Biochemist: The target is methylglutaconyl-CoA hydratase from Pseudomonas: MANLADSRELAELMHNLYQLKIPTLAVVQGAAFGGALGLISCCDMAIGTVDAQLCLSEVRIGLAPAVISPFVVQAIGERTARRYALTAERFSGQRAQELGLFAECYAADALEPAVAEWVDTLLLNSPQAMLASKDLLREVGSGVLTPALRRYTENAIARIRVSPEGQEGLRAFLDKRKPAWQEPQA

The starting minibinder is: RYPFPPGRLLSRVRDDDDDDDRRRYLRRLFKRGVIVVKVDDDDDDDDSTTVTFYDDDGDRWKARFKR

Predicted structure:
């Protein structure tokens, strides 16, 4: 009994996840169909097990992948999304990596150590710079290189460089020390 | 400020004593500025997938999707 209100709630959840100001990592095992696959596609990156099972299953019950489709298309491309949406065929975590939905896939017993490594890598980086980077990449990924887009990229780096966190990053680099965001203070 | 308000899809999961160490670990990640979104088979329904989020109060929220 999915209705318009349920679809709007899923769309809102996906929008909120997509717009989060900190990095998002999906960690996938088992089976992820329909809306769950949509939520994976909203994350900045995803990893999972080789034997995870993914499916755009909506057509099997006479529906279409509506609210999830912008995110799925962004994650794996329109032609690939169309194949899986029409066939409703399952694909593995290994295939998900080949398609770009998963950044990497792992044996089940290697997944938790991999999560720790991914998180540690992200935490080495400036939170502000990561947010600016994902905003920038989303903007440039939708357009042709126009003078306006070029100006946008120039303004983005100028804002980052003068920010307190950008200045700390530059100062730490020149001083050959770790930047402040890498040090726990509590 | 928690980014995922409760609704029909996202519900609060009652605390229990299973997997306290994993819950504590995921809470630390959230407080350190990274969101981990767990996607796995539902513990109680093999035909469902659970997508799990943790907030900074330690509460677990999940969305369940039927296959």
């Amino acid at each position: 009994m999915a209705n318009l209100a349920d679809s709007r709630e899923l769309a809102e959840l996906m929008h909120n996840l997509y717009q989060l100001k900190i990095p998002t990592l999906a960690v996938v095992q088992g089976a992820a169909f329909g809306g769950a696959l949509g939520l994976i596609s909203c994350c900045d990156m995803a990893i999972g097990t080789v034997d995870a099972q993914l499916c755009l299953s909506e057509v099997r019950i006479g529906l279409a992948p509506a609210v999830i489709s912008p995110f799925v298309v962004q994650a794996i491309g329109e032609r690939t999304a169309r194949r899986y949406a029409l066939t409703a065929e399952r694909f593995s975590g290994q295939r998900a990596q080949e398609l770009g939905l998963f950044a990497e896939c792992y044996a089940a017993d290697a997944l938790e150590p991999a999560v720790a490594e991914w998180v540690d890598t992200l935490l080495l980086n400036s939170p502000q710079a990561m947010l600016a980077s994902k905003d920038l990449l989303r903007e440039v990924g939708s357009g042709v290189l126009t003078p306006a887009l070029r100006r946008y990229t120039e303004n983005a780096i100028a804002r980052i460089r003068v920010s307190p966190e950008g200045q700390e990053g530059l100062r730490a680099f020149l001083d050959k020390r770790k930047p402040a965001w890498q040090e726990p203070q509590a | 400020r928690y980014p995922f308000p409760p609704g029909r899809l996202l519900s609060r999961v009652r605390d229990d004593d299973d997997d306290d160490d994993r819950r504590r670990y995921l809470r630390r990640l959230f407080k350190r500025g990274v969101i981990v979104v767990k996607v796995d088979d539902d513990d109680d329904d093999d035909d469902s997938t659970t997508v799990t989020f943790y907030d900074d109060d330690g509460d677990r929220w999940k969305a369940r999707f039927k296959r």

Structural biologist: Every structure and every effect on binding here comes from computation, not experiment.

Biochemist: The first trial is Asp41→Asn/Thr49→Leu in the binder. Both original residues hydrogen-bond to the backbone of target Ala31; Asp41 also touches target Gly30, and Thr49 rests against Ala31, Ala32 and Ala36. Is this likely to hurt the interaction?

Structural biologist: Yes, predicted binding weakens, and no reliable pose emerges. Leucine lacks threonine's hydroxyl and may crowd these small residues, though either replacement could be responsible. The starting design remains the reference.

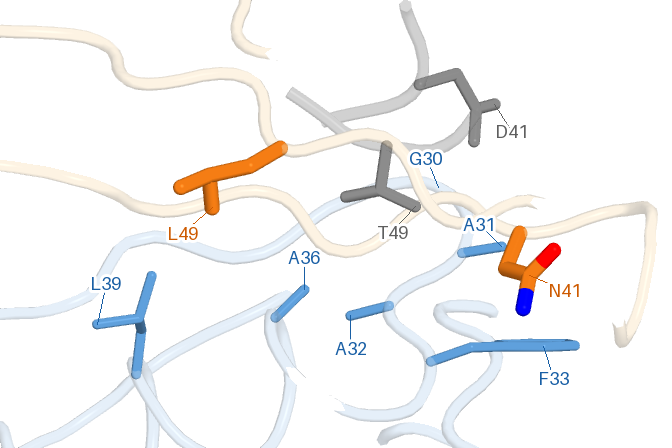
Asp41→Asn/Thr49→Leu near target Gly30, Ala31, Ala32 and Ala36, with old side chains gray, new ones orange and target residues blue. These views use one predicted model apiece and draw its polar contacts as dashes; the discussion ignores those that don't recur across predictions.

Biochemist: Binder Arg32, in the helix, lies against target Leu123. How does Arg32→Trp affect affinity?

Structural biologist: Predicted affinity decreases, and the binder's placement becomes uncertain. A rigid indole may not fit where arginine's flexible chain does.

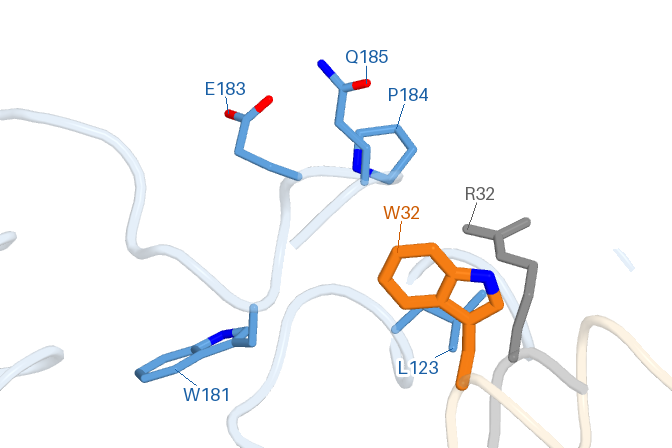
Arg32→Trp near target Leu123 and Trp181.

Biochemist: Binder Asp40 hydrogen-bonds to target Gln29, and binder Phe65 covers target Leu10, Gly35, Ala36 and Leu39. Does Asp40→Leu/Phe65→Leu gain or lose affinity?

Structural biologist: It loses affinity in the prediction, with no dependable pose. Removing a hydrogen-bonding group or shrinking a broad aromatic contact could each explain that.

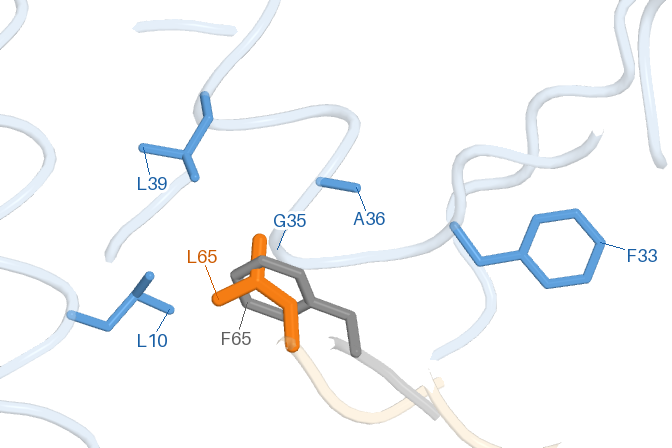
Phe65→Leu with target Leu10, Gly35, Ala36 and Leu39.

Biochemist: Next is Leu9→His/Arg67→Lys. Binder Leu9 touches target Glu9 and Leu10, with a backbone hydrogen bond to Glu9, while binder Arg67 meets target Ala31 and Phe33. Should the interaction suffer?

Structural biologist: No, it should improve, making this the new reference. Lys67 keeps arginine's partners, and His9 only grazes target Asp6. Binder Leu10 now meets target Glu9 and Leu13, and binder Phe30 reaches target Ile22, while binder Phe4 leaves target Leu13, Leu17 and Leu20. This repacking may explain the gain, but neither replacement can be credited alone.

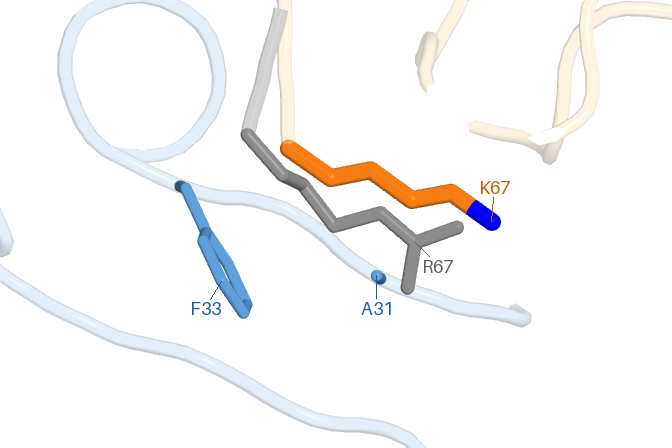
Arg67→Lys beside target Ala31 and Phe33.

Biochemist: Binder Val37 pairs through its backbone with target Leu25 and Val27 and touches Cys43. Binder Val39 pairs with target Val27 and Gln29 and touches Val28 and Ile40. What does Val37→Ile/Val39→Tyr do to affinity?

Structural biologist: Computed affinity falls sharply, and no convincing pose remains. Larger side chains here probably prevent the two strands from coming close enough to pair.

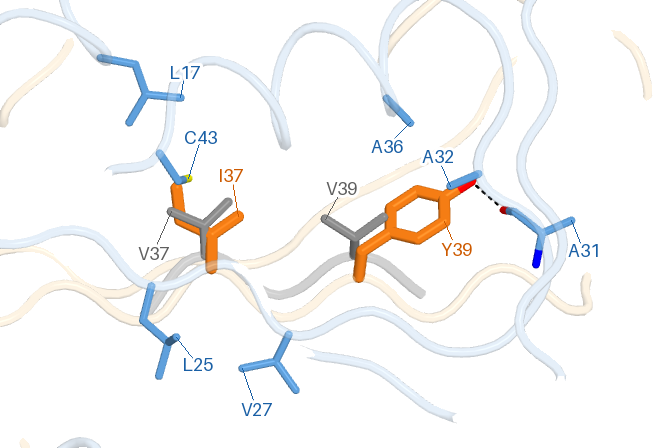
Val37→Ile/Val39→Tyr near target Leu25, Val27, Ala36 and Cys43.

Biochemist: What about Val37→Ala/Asp56→Glu, gain or loss? Val37 has those same contacts, and binder Asp56 touches target Leu20 and hydrogen-bonds to the backbone of Lys21.

Structural biologist: A large predicted loss. Ala37 keeps the backbone pairing but loses target Cys43, and Glu56 finds no lasting partner. The binder shifts, gaining polar contacts elsewhere but giving up the packing of its Leu10 and Phe30. Alanine may be too small, glutamate too long, or both.

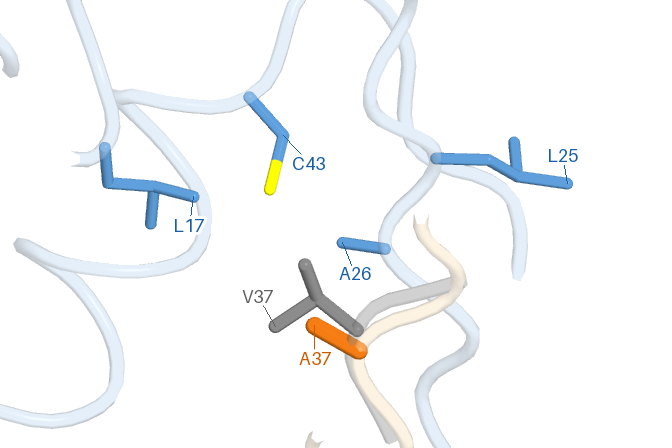
Val37→Ala with target Leu17, Leu25 and Cys43.

Biochemist: Binder Pro5 has no steady target contact, while binder Val34 nestles against target Val119, Leu122 and Leu123. Is Pro5→Val/Val34→Glu likely to do harm?

Structural biologist: Yes, modelled binding is much weaker, with no trustworthy pose. I suspect the cost of putting a carboxylate into that hydrophobic patch, although the two replacements aren't separated.

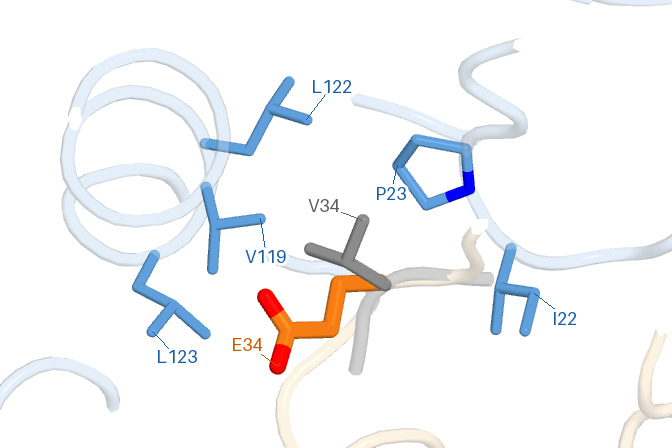
Val34→Glu against target Val119, Leu122 and Leu123.

Biochemist: How does Pro5→Gly alone, at that noncontacting loop position, affect affinity?

Structural biologist: It has no discernible predicted effect, so the reference stands. Gly5 also stays off the target, though binder Asp40 regains its hydrogen bond to target Gln29. Proline's rigidity seems dispensable here.

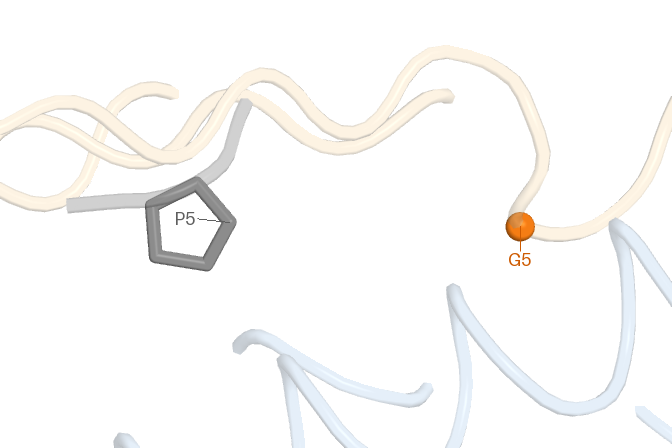
Pro5→Gly, with no target residue close enough to draw.

Biochemist: Binder Phe4 no longer has a steady target contact in the reference. Does Phe4→Asp gain or lose affinity?

Structural biologist: It gains predicted affinity and becomes the reference. Asp4 makes no lasting contact either, so the contacts don't explain it. Perhaps a polar residue suits this loop better than an unused hydrophobic ring.

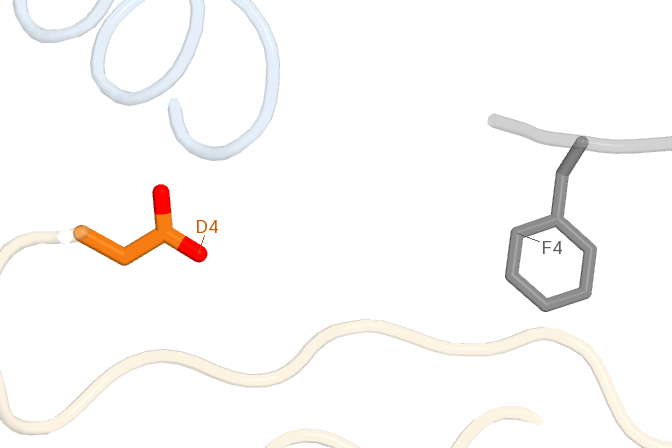
Phe4→Asp, with no target residue near enough to show.

Biochemist: Binder Leu10 sits against target Glu9 and Leu13, and binder Asp55 brushes target Leu20. Would Leu10→Tyr/Asp55→Ser hurt?

Structural biologist: Yes, severely, according to the prediction. Neither new residue holds a target contact, and binder Phe30, Ile35 and Val36 lose their packing on target Ile22, Thr24 and Val27, respectively. Tyrosine may fit poorly against the target helix, but Ser55 could contribute.

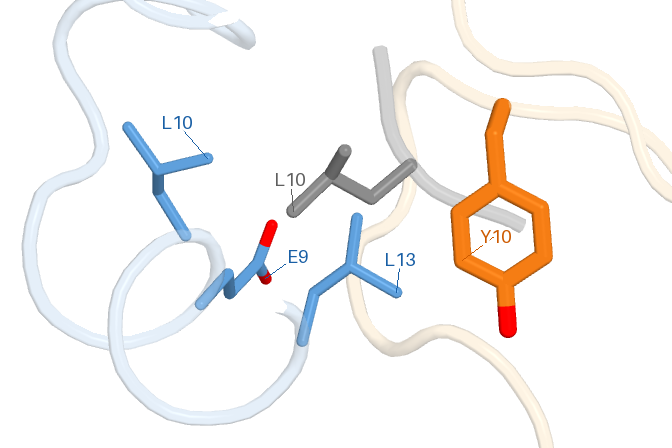
Leu10→Tyr near target Glu9, Leu10 and Leu13.

Biochemist: Binder Ile35 touches target Leu20, Ile22 and Thr24 and pairs with the backbone of Pro23 and Leu25. Val37 continues that pairing beside target Cys43. What is the effect of Ile35→Pro/Val37→Tyr?

Structural biologist: Expected affinity drops steeply, and the pose is unresolved. Proline has no backbone NH to donate, and tyrosine is far bulkier than valine, so either could disrupt the shared sheet.

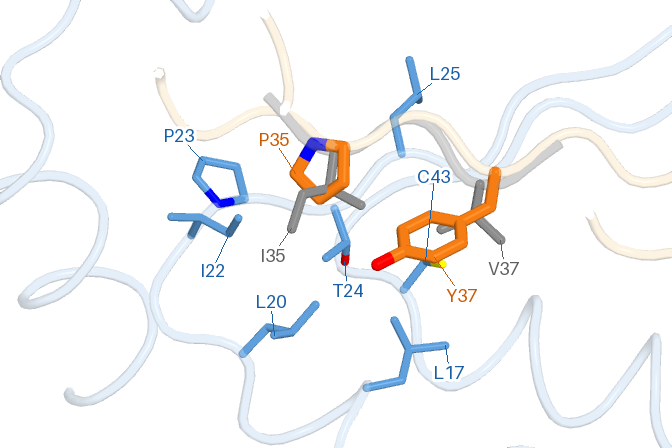
Ile35→Pro/Val37→Tyr with target Leu20, Ile22, Pro23, Leu25 and Cys43.

Biochemist: Does Val37→Lys alone, at that same position beside target Cys43, gain or lose?

Structural biologist: It loses a great deal of predicted affinity and yields no credible pose. This trial isolates position 37, which probably cannot accommodate a long, charged side chain. The paired trials with isoleucine, alanine and tyrosine are also consistent with a snug, valine-sized site.

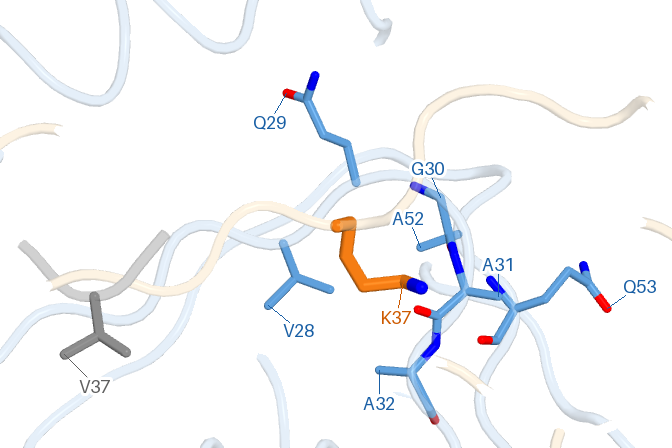
Val37→Lys, overlaid on the reference pose, with target Val28, Gln29, Gly30 and Ala31.

Biochemist: Binder Pro5 now grazes target Asn3, and binder Lys31 has no steady partner. Is Pro5→Asn/Lys31→Glu likely to weaken the interaction?

Structural biologist: No, it is predicted to help, and both replacements enter the reference. Asn5 lightly touches target Ile61 and Leu63, while Glu31 stays free of the target. Such faint contacts explain little. Glutamate might stabilize the binder's arginine-rich helix, but its contribution isn't isolated.

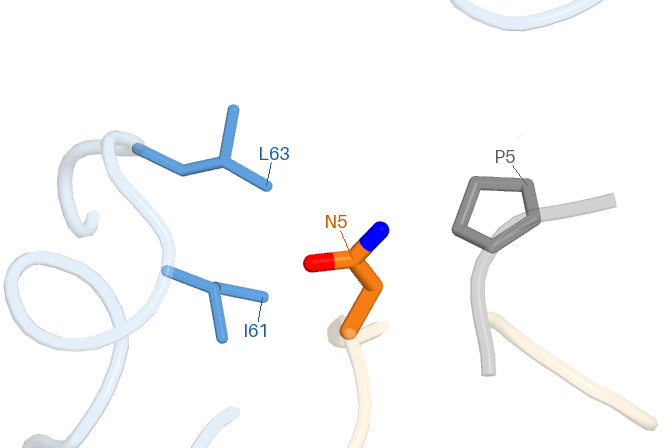
Pro5→Asn near target Ile61 and Leu63.

Biochemist: Neither Pro6 nor Asp15, both in binder loops, steadily contacts the target. How does Pro6→Leu/Asp15→Pro affect affinity?

Structural biologist: Computed affinity decreases. Neither new residue engages the target, yet binder Leu10 loses target Glu9 and Leu10, and binder Asp56 trades packing on target Lys21 for Ile22. Changing where the prolines sit may reshape the loops flanking the first strand.

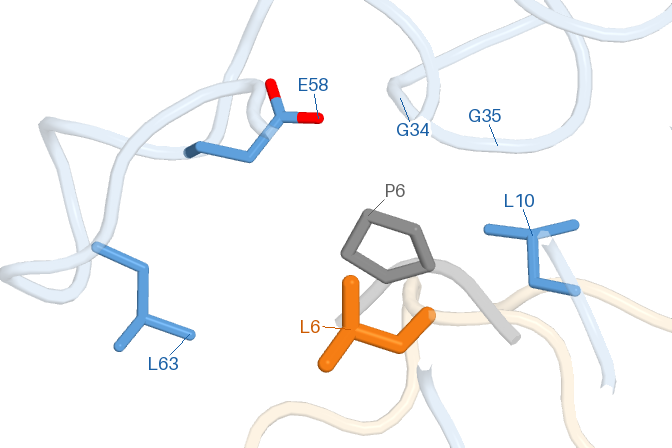
Pro6→Leu with target Leu10, Gly35 and Leu63.

Biochemist: Binder Ala63, in the last strand, just reaches target Leu13 and Leu39. Does Ala63→Arg gain or lose?

Structural biologist: It loses heavily in the model. Arg63 only skims target Asp6, Glu9, Leu10 and Leu13, forming no salt bridge. Binder Asp41 picks up target Gly30, but binder Asp56 loses its packing on target Lys21 and its hydrogen bond to the Ile22 backbone. A long, charged residue probably fits badly among these leucines.

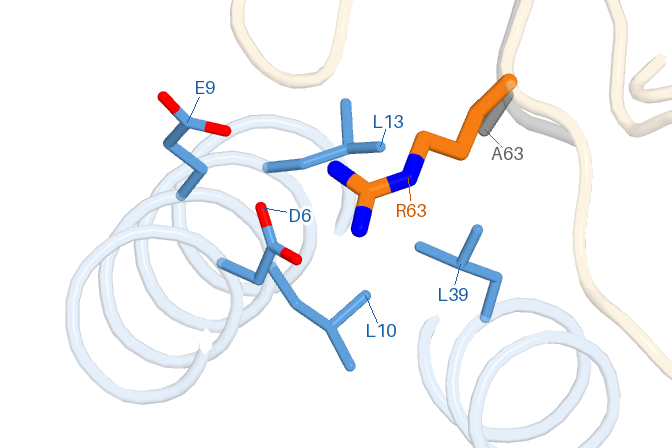
Ala63→Arg among target Asp6, Glu9, Leu10, Leu13 and Leu39.

Biochemist: Binder Ile35 still pairs with the target strand and touches Leu20, Ile22 and Thr24, while binder Lys66 brushes target Phe33. Would Ile35→Leu/Lys66→Pro hurt?

Structural biologist: Yes, predicted binding is far weaker. Both new residues keep the old contacts, but the pose moves. Binder Leu10 leaves target Glu9 and Leu10, and binder Phe53 leaves target Leu17; new contacts from binder Tyr2, Gly7 and Asp41 evidently don't compensate. Proline may distort the last strand, or leucine may suit the paired strand less than β-branched isoleucine.

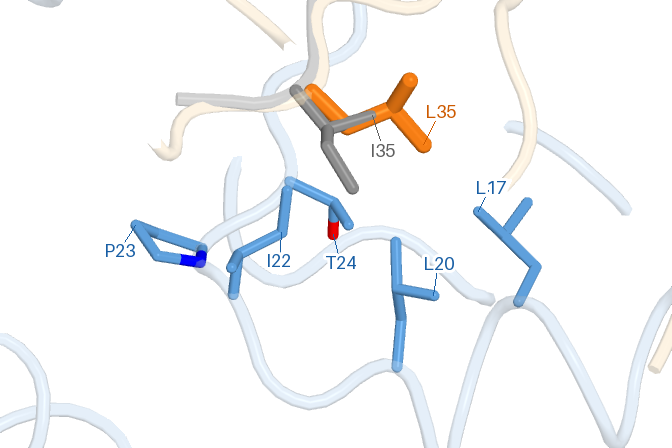
Ile35→Leu with target Leu20, Ile22, Pro23 and Thr24.

Biochemist: Which design is best overall?

Structural biologist: The one carrying Phe4→Asp/Pro5→Asn/Leu9→His/Lys31→Glu/Arg67→Lys. It has a confidently modelled interface and far better predicted binding than the start: RYPDNPGRHLSRVRDDDDDDDRRRYLRRLFERGVIVVKVDDDDDDDDSTTVTFYDDDGDRWKARFKK

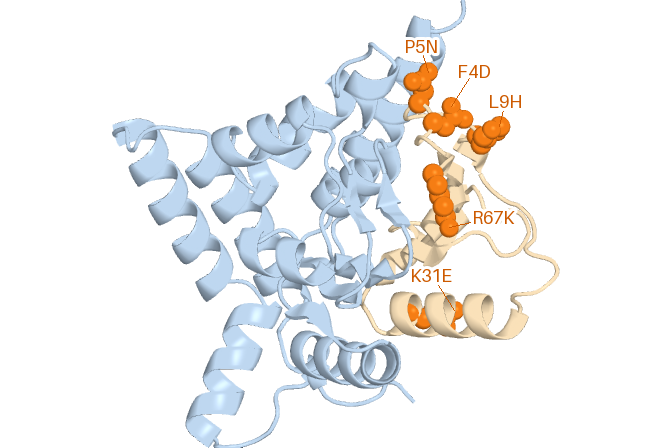
The final complex, with the target pale blue, the binder pale orange and side chains that differ from the start as orange spheres.

Biochemist: What does this target want from a binder?

Structural biologist: The predictions favor a strand that pairs with the target backbone from Pro23 to Gln29, using compact, β-branched Ile35, Val37 and Val39. Around it they favor hydrophobic packing: binder Val34 on target Val119, Leu122 and Leu123, binder Leu10 and Phe53 on the helix bearing target Leu13, and binder Phe65 over target Gly35, Ala36 and Leu39. Short polar residues secure the ends, with binder Asp41 and Thr49 bonding to the target's Ala31 backbone, and binder Asp56 to that of Lys21 and Ile22.

The gains come at the periphery, mostly from polar residues in the binder's N-terminal loop. Single replacements argue against lysine at binder position 37, arginine at 63 and tryptophan at 32. Paired trials suggest, less firmly, avoiding charge at 34, extra bulk at 39 and proline within the strands.